Biochemist: Two neighbouring phenylalanines on a target helix stand out at this site: large, greasy and within a binder's reach. The target is Dps, the non-specific DNA-binding protein that shields bacterial DNA under stress, and the binder is a nanobody. Both are numbered sequentially along the chain, not by an antibody scheme.

Target sequence: MTTKNLIGLDKVASEAISVELNKLLANYQVLYMNTRGYHWNIKGEQFFELHVKFEEIYTDLQTKVDELAERILTVGHTPDHSFSRYLEQSEIKEHIQAYRGKECVSGLVEGFSILVKHQRSILEMAGESNDEGTAALMGDYIREQEKLLWMLNAYLH
Starting nanobody: EVQLVESGGGLVQPGGSLRLSCAASGRTSSTRAVGWFRQAPGKGRELVASINSRTGSTYYPDSVEGRFTISRDNAKRMVYLQMNSLRAEDTAVYYCAALESFIDGPFKIYWGQGTQVTVSS

Structure prediction before any mutation:
């Protein structure tokens, strides 16, 4: 009698999804901090436009961190909330001493590529368990971040 | 939408000072940063000062750090560049620039028409 959670989803499937959402949350937190570092430390001829762009990006990441944490809660689990756990779980690595535009933007391309790949995997899991809420959330992030990747890549070339 | 008009350029001796002004008109609500660029003959435009519209944070390249100061008066919609200890290599046309940027779109830079600064004896 405990096969479904509060929102009517399979409990075993929702637990598996929450584990992956927590890994995604960890990646978001590391990329967020990297992007703040880019914003603080950017120098050189591309400062004027990139200083602002990095702020826009980390602000958007911060919004999505909260959305991910609240989705984890909604499916009945606890979002990770410690820096050491985030560093342990994240595939995205801390990126320090990036001071020039090309280095910073390349770091964002690598980071967002990891996010998009992981979000596609979660979207597939959610579809298999009829978790339309998680699938829709992942679909929105994928669409937005694919466009961002295209623009960041165009900026590099 | 945003119109920028520079003033205050002119001829000055080495070691002298000049204050440039940039008057903004039109729609400024989406402006994220304002800056000063310069272009010497035969060279590309070079950023010399920037101020973040949200935070007031400033940025200067090494070539002018300690000599140039950007400031603003939001009530008058003015941005200023104080240039001290001027050198011959500071001779250029100086442009005010305003940055419009959004997370999901390209940025756009609005330019003034420029004001000539000449550092010469």
């Amino acid at each position: 009698m405990t096969t479904k959670n509060l929102i009517g989803l399979d409990k075993v499937a929702s637990e598996a999804i929450s584990v992956e959402l927590n890994k995604l949350l960890a990646n978001y937190q590391v990329l967020y901090m990297n992007t703040r570092g880019y914003h603080w430390n950017i120098k050189g001829e591309q400062f004027f436009e990139l200083h602002v762009k990095f702020e826009e990006i980390y602000t958007d990441l911060q919004t999505k961190v909260d959305e991910l944490a609240e989705r984890i809660l909604t499916v009945g689990h606890t979002p990770d909330h410690s820096f050491s756990r985030y560093l342990e779980q994240s595939e995205i690595k801390e990126h320090i001493q990036a001071y020039r535009g090309k280095e910073c933007v390349s770091g964002l391309v690598e980071g967002f590529s990891i996010l998009v790949k992981h979000q596609r995997s979660i979207l597939e899991m959610a579809g298999e368990s009829n978790d339309e809420g998680t699938a829709a959330l992942m679909g929105d992030y994928i669409r937005e971040q694919e466009k961002l990747l295209w623009m960041l890549n165009a900026y590099l070339h | 939408e945003v119109q920028l008009v520079e003033s205050g350029g002119g001829l000055v001796q080495p070691g002298g000072s000049l204050r440039l002004s940039c008057a903004a008109s039109g729609r400024t609500s989406s402006t994220r940063a304002v800056g000063w660029f310069r272009q010497a003959p035969g060279k590309g435009r070079e950023l010399v000062a920037s101020i973040n519209s949200r935070t007031g944070s400033t940025y200067y390249p090494d070539s002018v750090e300690g000599r140039f100061t950007i400031s603003r008066d939001n009530a008058k919609r003015m941005v200023y560049l104080q240039m001290n200890s001027l050198r011959a290599e500071d001779t250029a046309v100086y442009y005010c620039a305003a940055l419009e940027s959004f997370i999901d779109g390209p940025f756009k830079i609005y330019w003034g028409q420029g004001t000539q600064v000449t550092v010469s004896s």

Structural biologist: Those are the target's Phe47 and Phe48. Binder residues Ala33, Phe37, Leu47, Ala97, Leu99 and Ile109 crowd around Phe48, while acidic Glu55 and Glu56 and basic Lys53 and Lys147 offer polar partners. Everything we say about structure or binding here is computed, not measured.

Biochemist: Start with CDR3, where the binder's Ala98 only grazes the target's Phe48. Before I put Ala98Pro on the order sheet, tell me: does it hurt binding to the target?

Structural biologist: Yes, predicted binding suffers badly. The model can't place this variant with confidence, so there are no new contacts to read. Proline's rigid ring may disturb the loop. The start remains the best design so far.

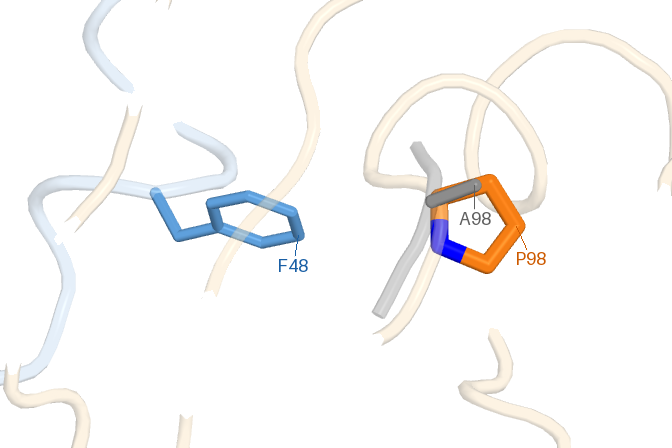
Close-up of Ala98Pro laid onto the earlier design's pose, with the old side chain gray, the new one orange and the target's Phe48 blue. The close-ups each come from a single predicted structure, whose polar contacts are dashed; the discussion ignores those that don't recur across predictions.

Biochemist: Next, a triple. Asn52 in CDR2 grazes the target's His51 and Glu55, Ser101 in CDR3 hydrogen-bonds to its Lys53 and Glu56, and Phe107 in CDR3 lies against its Glu49 and Tyr155. How do Asn52Gln, Ser101Tyr and Phe107Trp together alter the way the binder recognises the target?

Structural biologist: Recognition is predicted to worsen, so none is kept. Gln52 gains a hydrogen bond to the target's His51, and Trp107 spreads onto Leu50 and Lys53. But Tyr101 loses both of serine's hydrogen bonds, perhaps because it is too bulky there. The edits came together, so the blame can't be divided.

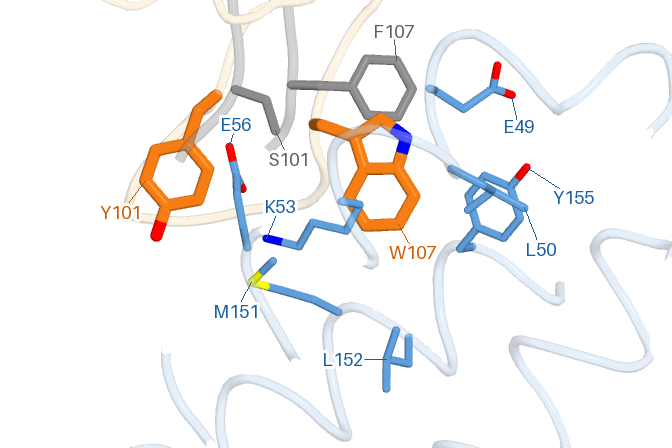
Close-up of Ser101Tyr and Phe107Trp, with the target's Glu49, Leu50, Lys53, Glu56, Met151, Leu152 and Tyr155.

Biochemist: Gly35, in CDR1, has slight contact with the target's Phe48. Will Gly35Ala let the binder engage the target more strongly?

Structural biologist: No, less strongly, by prediction. Ala35 does press more firmly on Phe48, yet the variant loses. Even one added methyl may crowd this spot. Glycine stays.

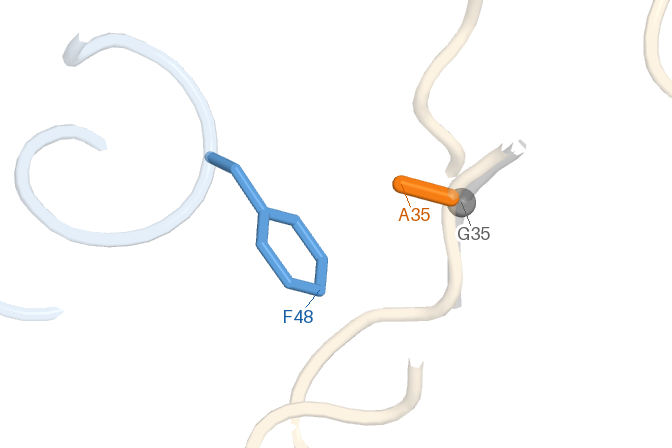
Close-up of Gly35Ala beside the target's Phe48.

Biochemist: Now Val34Met, Ser101Gly and Ile103Ser in one variant. Val34 grazes the target's Phe48, Ser101 makes its two hydrogen bonds, and Ile103 nestles against the target's Glu56, Ile57 and Asp60. Give a verdict: tighter, looser, or same binding?

Structural biologist: Much looser, the model expects. Met34 still only grazes Phe48, Gly101 has no hydrogen bonds, and Ser103 loses the contact with Ile57. Serine is probably too small and polar to replace isoleucine there, though the variant doesn't separate the three edits. The start is still the best design so far.

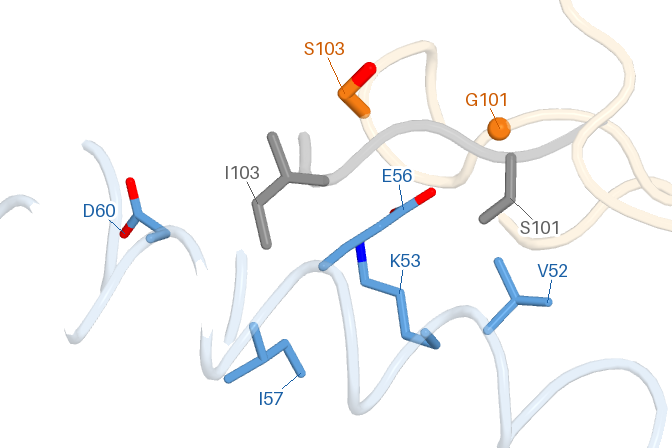
Close-up of Ser101Gly and Ile103Ser, with the target's Val52, Lys53, Glu56, Ile57 and Asp60.

Biochemist: Same position, gentler change. I'd welcome your opinion on whether Ile103Leu pushes the affinity of the binder up or down.

Structural biologist: Up, by prediction. Leu103 keeps all three of isoleucine's contacts, and its backbone gains a hydrogen bond to the target's Glu56. Leucine's different branching may let the loop settle better. Ile103Leu is carried forward.

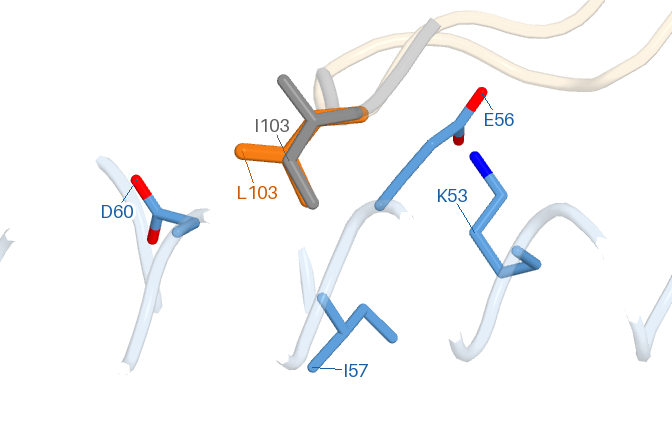
Close-up of Ile103Leu, with the target's Lys53, Glu56, Ile57 and Asp60.

Biochemist: In CDR1, Arg32 rests on the target's Val52 and Glu56 and forms salt bridges with Glu55 and Glu56. Before I put Arg32Lys on the order sheet, tell me: does it hurt binding to the target?

Structural biologist: No, it's predicted to be essentially neutral. Lys32 keeps Val52 and the Glu56 salt bridge but gives up the one to Glu55. Keeping the positive charge may be enough. On its own, the edit isn't adopted.

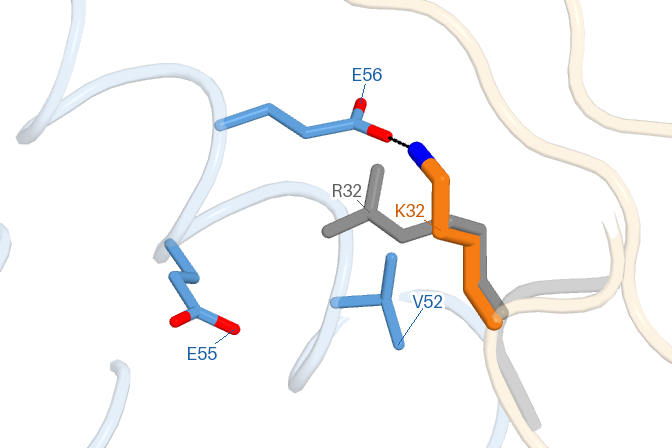
Close-up of Arg32Lys, with the target's Val52, Glu55 and Glu56.

Biochemist: Then try it in company: Arg32Lys, Thr55Ser and Asp104Met. Thr55, in CDR2, has no steady target contact, and the backbone of Asp104, in CDR3, hydrogen-bonds to the target's Lys147. How does the trio alter the way the binder recognises the target?

Structural biologist: Recognition improves, according to the predictions, and all three edits are carried forward. Met104 keeps the backbone bond and adds contact with the target's Glu144; Ser55 still touches nothing steadily. Since Arg32Lys alone was neutral, the gain probably involves the other two, perhaps through methionine's longer, uncharged side chain. They weren't tested apart.

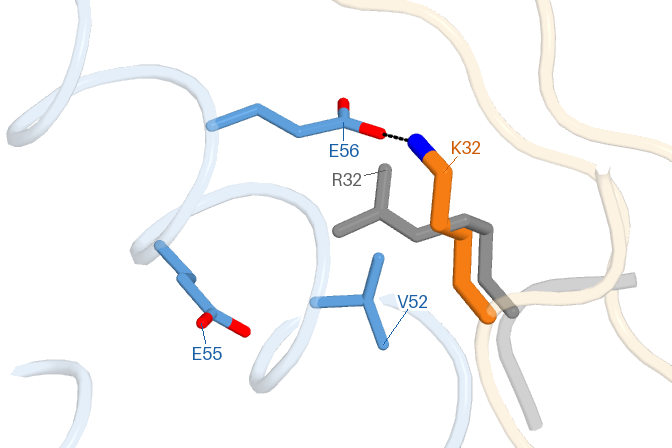
Close-up of Arg32Lys in this variant, with the target's Val52, Glu55 and Glu56.

Biochemist: Next door, the backbone of Gly105 hydrogen-bonds to the target's Lys53. Will Gly105Glu let the binder engage the target more strongly?

Structural biologist: Yes, more strongly, by prediction, and it joins the best design so far. The listed contacts don't explain why: Glu105 shows only the same backbone bond. Longer-range attraction between its negative charge and the target's lysines is possible.

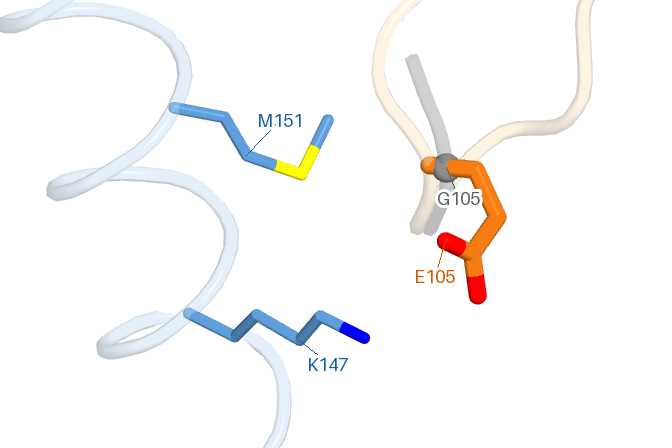
Close-up of Gly105Glu, with the target's Lys147 and Met151.

Biochemist: Consider Leu103Val, Glu105Gly and Lys108Glu. Leu103 has its three side-chain contacts plus backbone bonds to the target's Lys53 and Glu56, Glu105 has its backbone bond, and Lys108 touches nothing steadily. Tighter, looser, or same binding?

Structural biologist: Looser, in the model's view. Val103 loses Ile57 and both backbone bonds, and the neighbouring Met104 lets go of the target's Lys147. Gly105 keeps its backbone bond, and Glu108 finds no partner. Valine may simply be too short, but the edits came as a set, and none is kept.

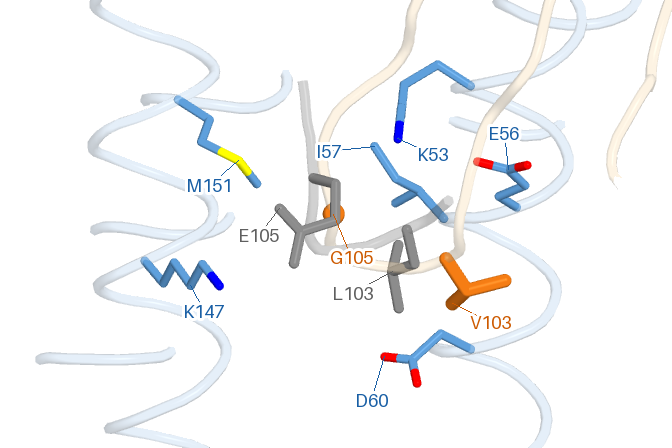
Close-up of Leu103Val and Glu105Gly, with the target's Lys53, Glu56, Ile57, Asp60, Lys147 and Met151.

Biochemist: Tyr59, in CDR2, lies on the target's Lys43 and Phe47, and its side chain hydrogen-bonds to the backbone of Gly44. Ser101 now hydrogen-bonds to Glu56 alone, and Met104 touches Glu144 and Lys147. Do Tyr59Val, Ser101Ile and Met104Gly push the affinity up or down?

Structural biologist: Sharply down, by prediction. No reliable pose emerges, so new contacts can't be described. Valine and isoleucine can't form the side-chain hydrogen bonds that tyrosine and serine made, which may contribute. The best design so far is unchanged.

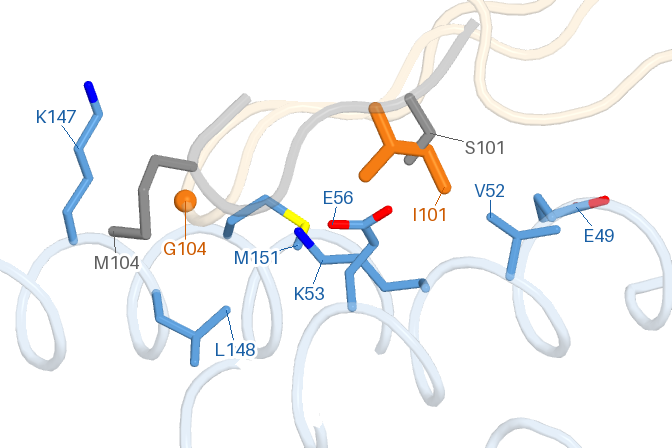
Close-up of Ser101Ile and Met104Gly, with the target's Glu49, Val52, Lys53, Glu56, Lys147, Leu148 and Met151.

Biochemist: Another triple: Lys32Pro, Tyr59Arg and Phe102Leu. Lys32 holds Val52 and Glu56, Tyr59 has the contacts just described, and Phe102 offers a backbone bond to the target's Lys53. Does this hurt binding?

Structural biologist: Yes, predicted binding suffers. Pro32 keeps Val52 but not the salt bridge. Arg59 keeps Phe47 but loses Lys43 and Gly44, and Leu102 retains its backbone bond. Proline has no charge to offer Glu56, a likely part of the loss. All three edits are dropped.

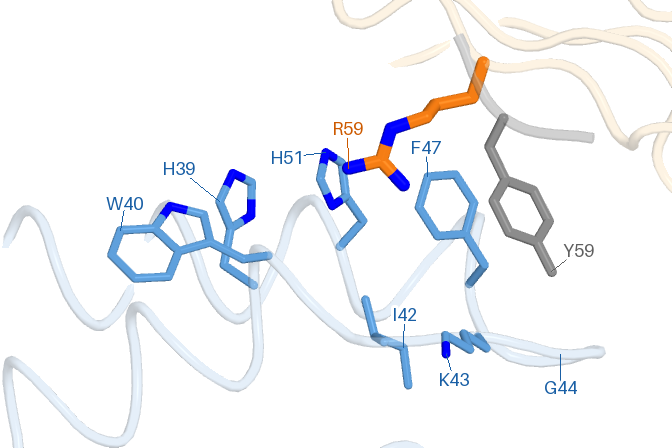
Close-up of Tyr59Arg, with the target's His39, Trp40, Ile42, Lys43, Gly44, Phe47 and His51.

Biochemist: How do Lys32Tyr, Gly35Gln and Ser50Tyr, made together, alter recognition? Lys32 has its salt bridge, Gly35 grazes Phe48, and Ser50, in CDR2, sits against the target's Phe47.

Structural biologist: Recognition is predicted to worsen greatly. The binder can't be placed confidently, so its new contacts are unknown. Added bulk may be the trouble, particularly at position 35, where alanine alone was already unfavourable. Nothing is carried forward.

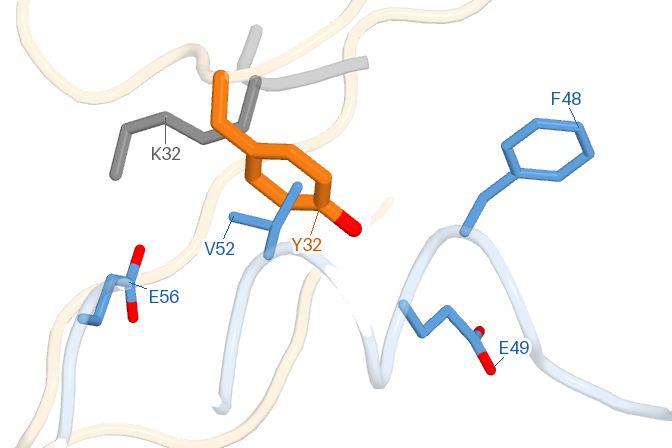
Close-up of Lys32Tyr, with the target's Phe48, Glu49, Val52 and Glu56.

Biochemist: Ser101 by itself, then, with its hydrogen bond to the target's Glu56. Will Ser101His let the binder engage the target more strongly?

Structural biologist: No, far less strongly, the model suggests. Yet His101 gains contacts: it touches Val52, Lys53 and Glu56 and hydrogen-bonds to the last two. Meanwhile, the backbones of Phe102 and Glu105 lose their bonds to Lys53. The larger ring may push the loop out of place. Serine stays.

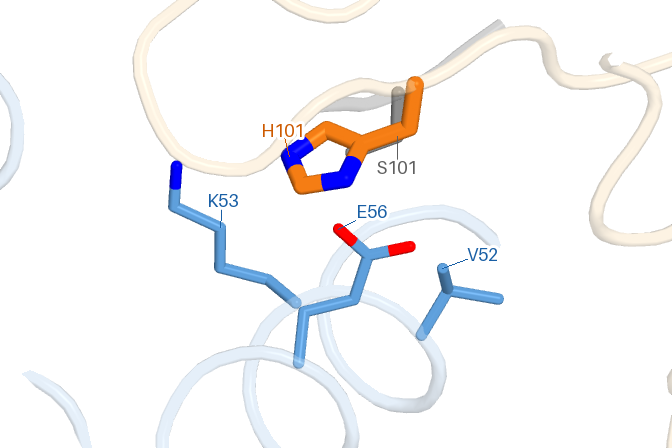
Close-up of Ser101His, with the target's Val52, Lys53 and Glu56.

Biochemist: Give a verdict on Tyr59Phe, Ser101Thr and Leu103Tyr, which alter the Gly44 bond, the Glu56 bond and the Ile57 contact region.

Structural biologist: Much looser, by prediction. Phe59 keeps Phe47 but, lacking the hydroxyl, loses the bond to Gly44. Thr101 bonds to Lys53 instead of Glu56. Tyr103 keeps its three side-chain contacts and adds a hydrogen bond to Asp60, while Lys32 loses its salt bridge. The missing hydroxyl at 59 may matter, but the edits can't be separated, and the best design so far stands.

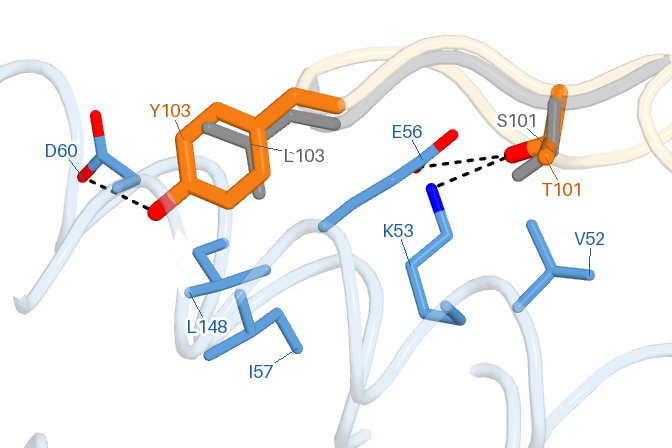
Close-up of Ser101Thr and Leu103Tyr, with the target's Val52, Lys53, Glu56, Ile57, Asp60 and Leu148.

Biochemist: And Leu103Phe, Met104Asp and Glu105Gly? Leu103 covers Glu56, Ile57 and Asp60, Met104 touches Glu144 and Lys147, and Glu105 has its backbone bond to Lys53. Affinity up or down?

Structural biologist: Down, by prediction. Phe103 keeps leucine's contacts and reaches Leu148, and Gly105 keeps its backbone bond. Asp104 still touches Lys147 but loses Glu144 and the backbone bond. Aspartate's negative charge is a poor match for Glu144, a possible factor in this joint result. None is adopted.

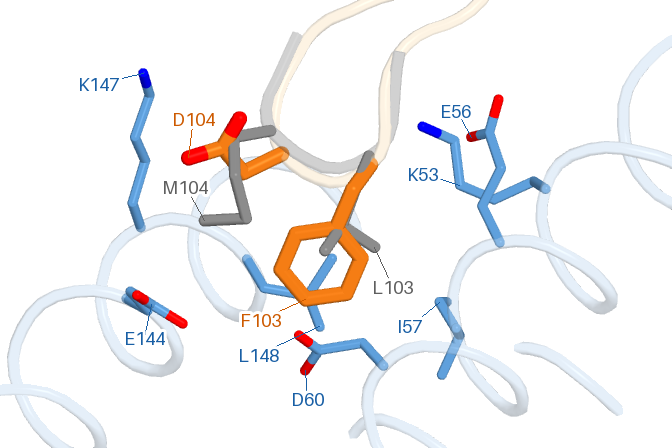
Close-up of Leu103Phe and Met104Asp, with the target's Lys53, Glu56, Ile57, Asp60, Glu144, Lys147 and Leu148.

Biochemist: Met104 again, with those same contacts and a backbone bond to Lys147. Does Met104Trp hurt binding?

Structural biologist: No, it's essentially neutral in the predictions. Trp104 keeps the backbone bond and Glu144, and adds Asp60 and Leu148, but its side chain leaves Lys147. One large, mostly greasy side chain seems to substitute for another. Methionine stays.

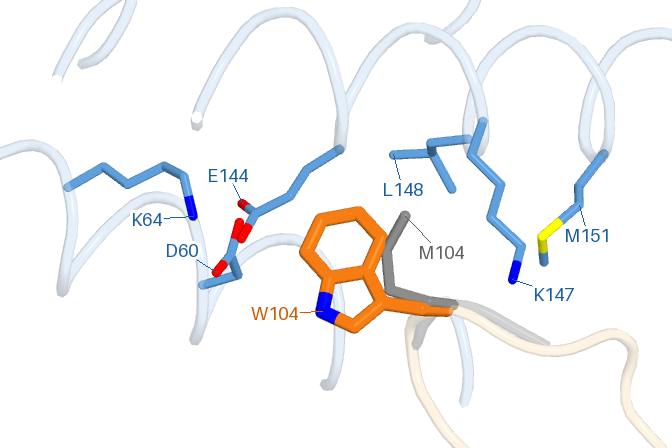
Close-up of Met104Trp, with the target's Asp60, Lys64, Glu144, Lys147, Leu148 and Met151.

Biochemist: Ser57, in CDR2, grazes the target's His51. How does Ser57Lys alter recognition?

Structural biologist: Predicted recognition is unchanged. Lys57 rests more fully on His51, but that extra contact seems to add little. The edit isn't carried forward.

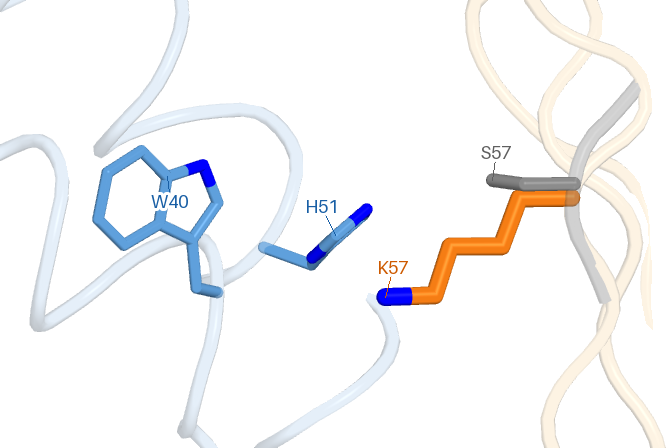
Close-up of Ser57Lys, with the target's Trp40 and His51.

Biochemist: Where does that leave the best design overall?

Structural biologist: It carries Arg32Lys, Thr55Ser, Ile103Leu, Asp104Met and Gly105Glu, and is predicted to bind far better than the start.

Final nanobody: EVQLVESGGGLVQPGGSLRLSCAASGRTSSTKAVGWFRQAPGKGRELVASINSRSGSTYYPDSVEGRFTISRDNAKRMVYLQMNSLRAEDTAVYYCAALESFLMEPFKIYWGQGTQVTVSS

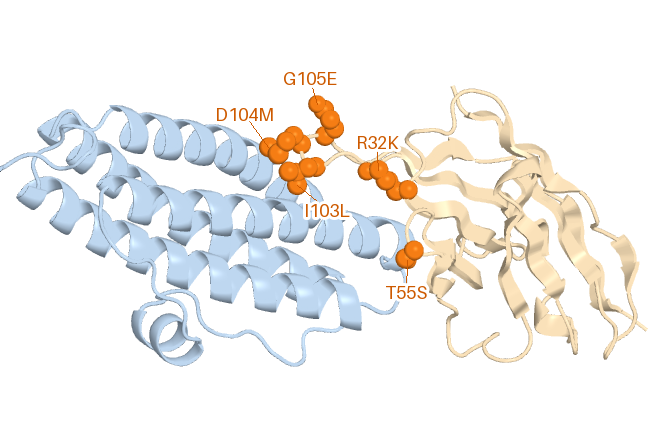
The whole final complex, with the target pale blue, the binder pale orange and the side chains that differ from the start as orange spheres.

Biochemist: So what does this target want from a binder?

Structural biologist: The predictions favor a greasy cluster around the target's Phe48, though most of those binder residues were never varied. Keep position 35 as glycine, since even alanine costs. At 32, a positive charge suits Glu56, and lysine and arginine do about equally well. At 59, tyrosine covers Phe47 and bonds to Gly44; every replacement lost, though always alongside other edits.

In CDR3, keep serine at 101. All five replacements lost, and histidine did so alone, despite gaining contacts. Leucine is favored at 103, against Ile57; serine, valine, tyrosine and phenylalanine all sat in losing combinations. At 104, methionine or tryptophan looks suitable, while glycine and aspartate appeared only in losing sets. Glutamate at 105 is favored, for reasons the contacts leave open. Avoid proline at 98, and don't judge an edit by added contacts alone.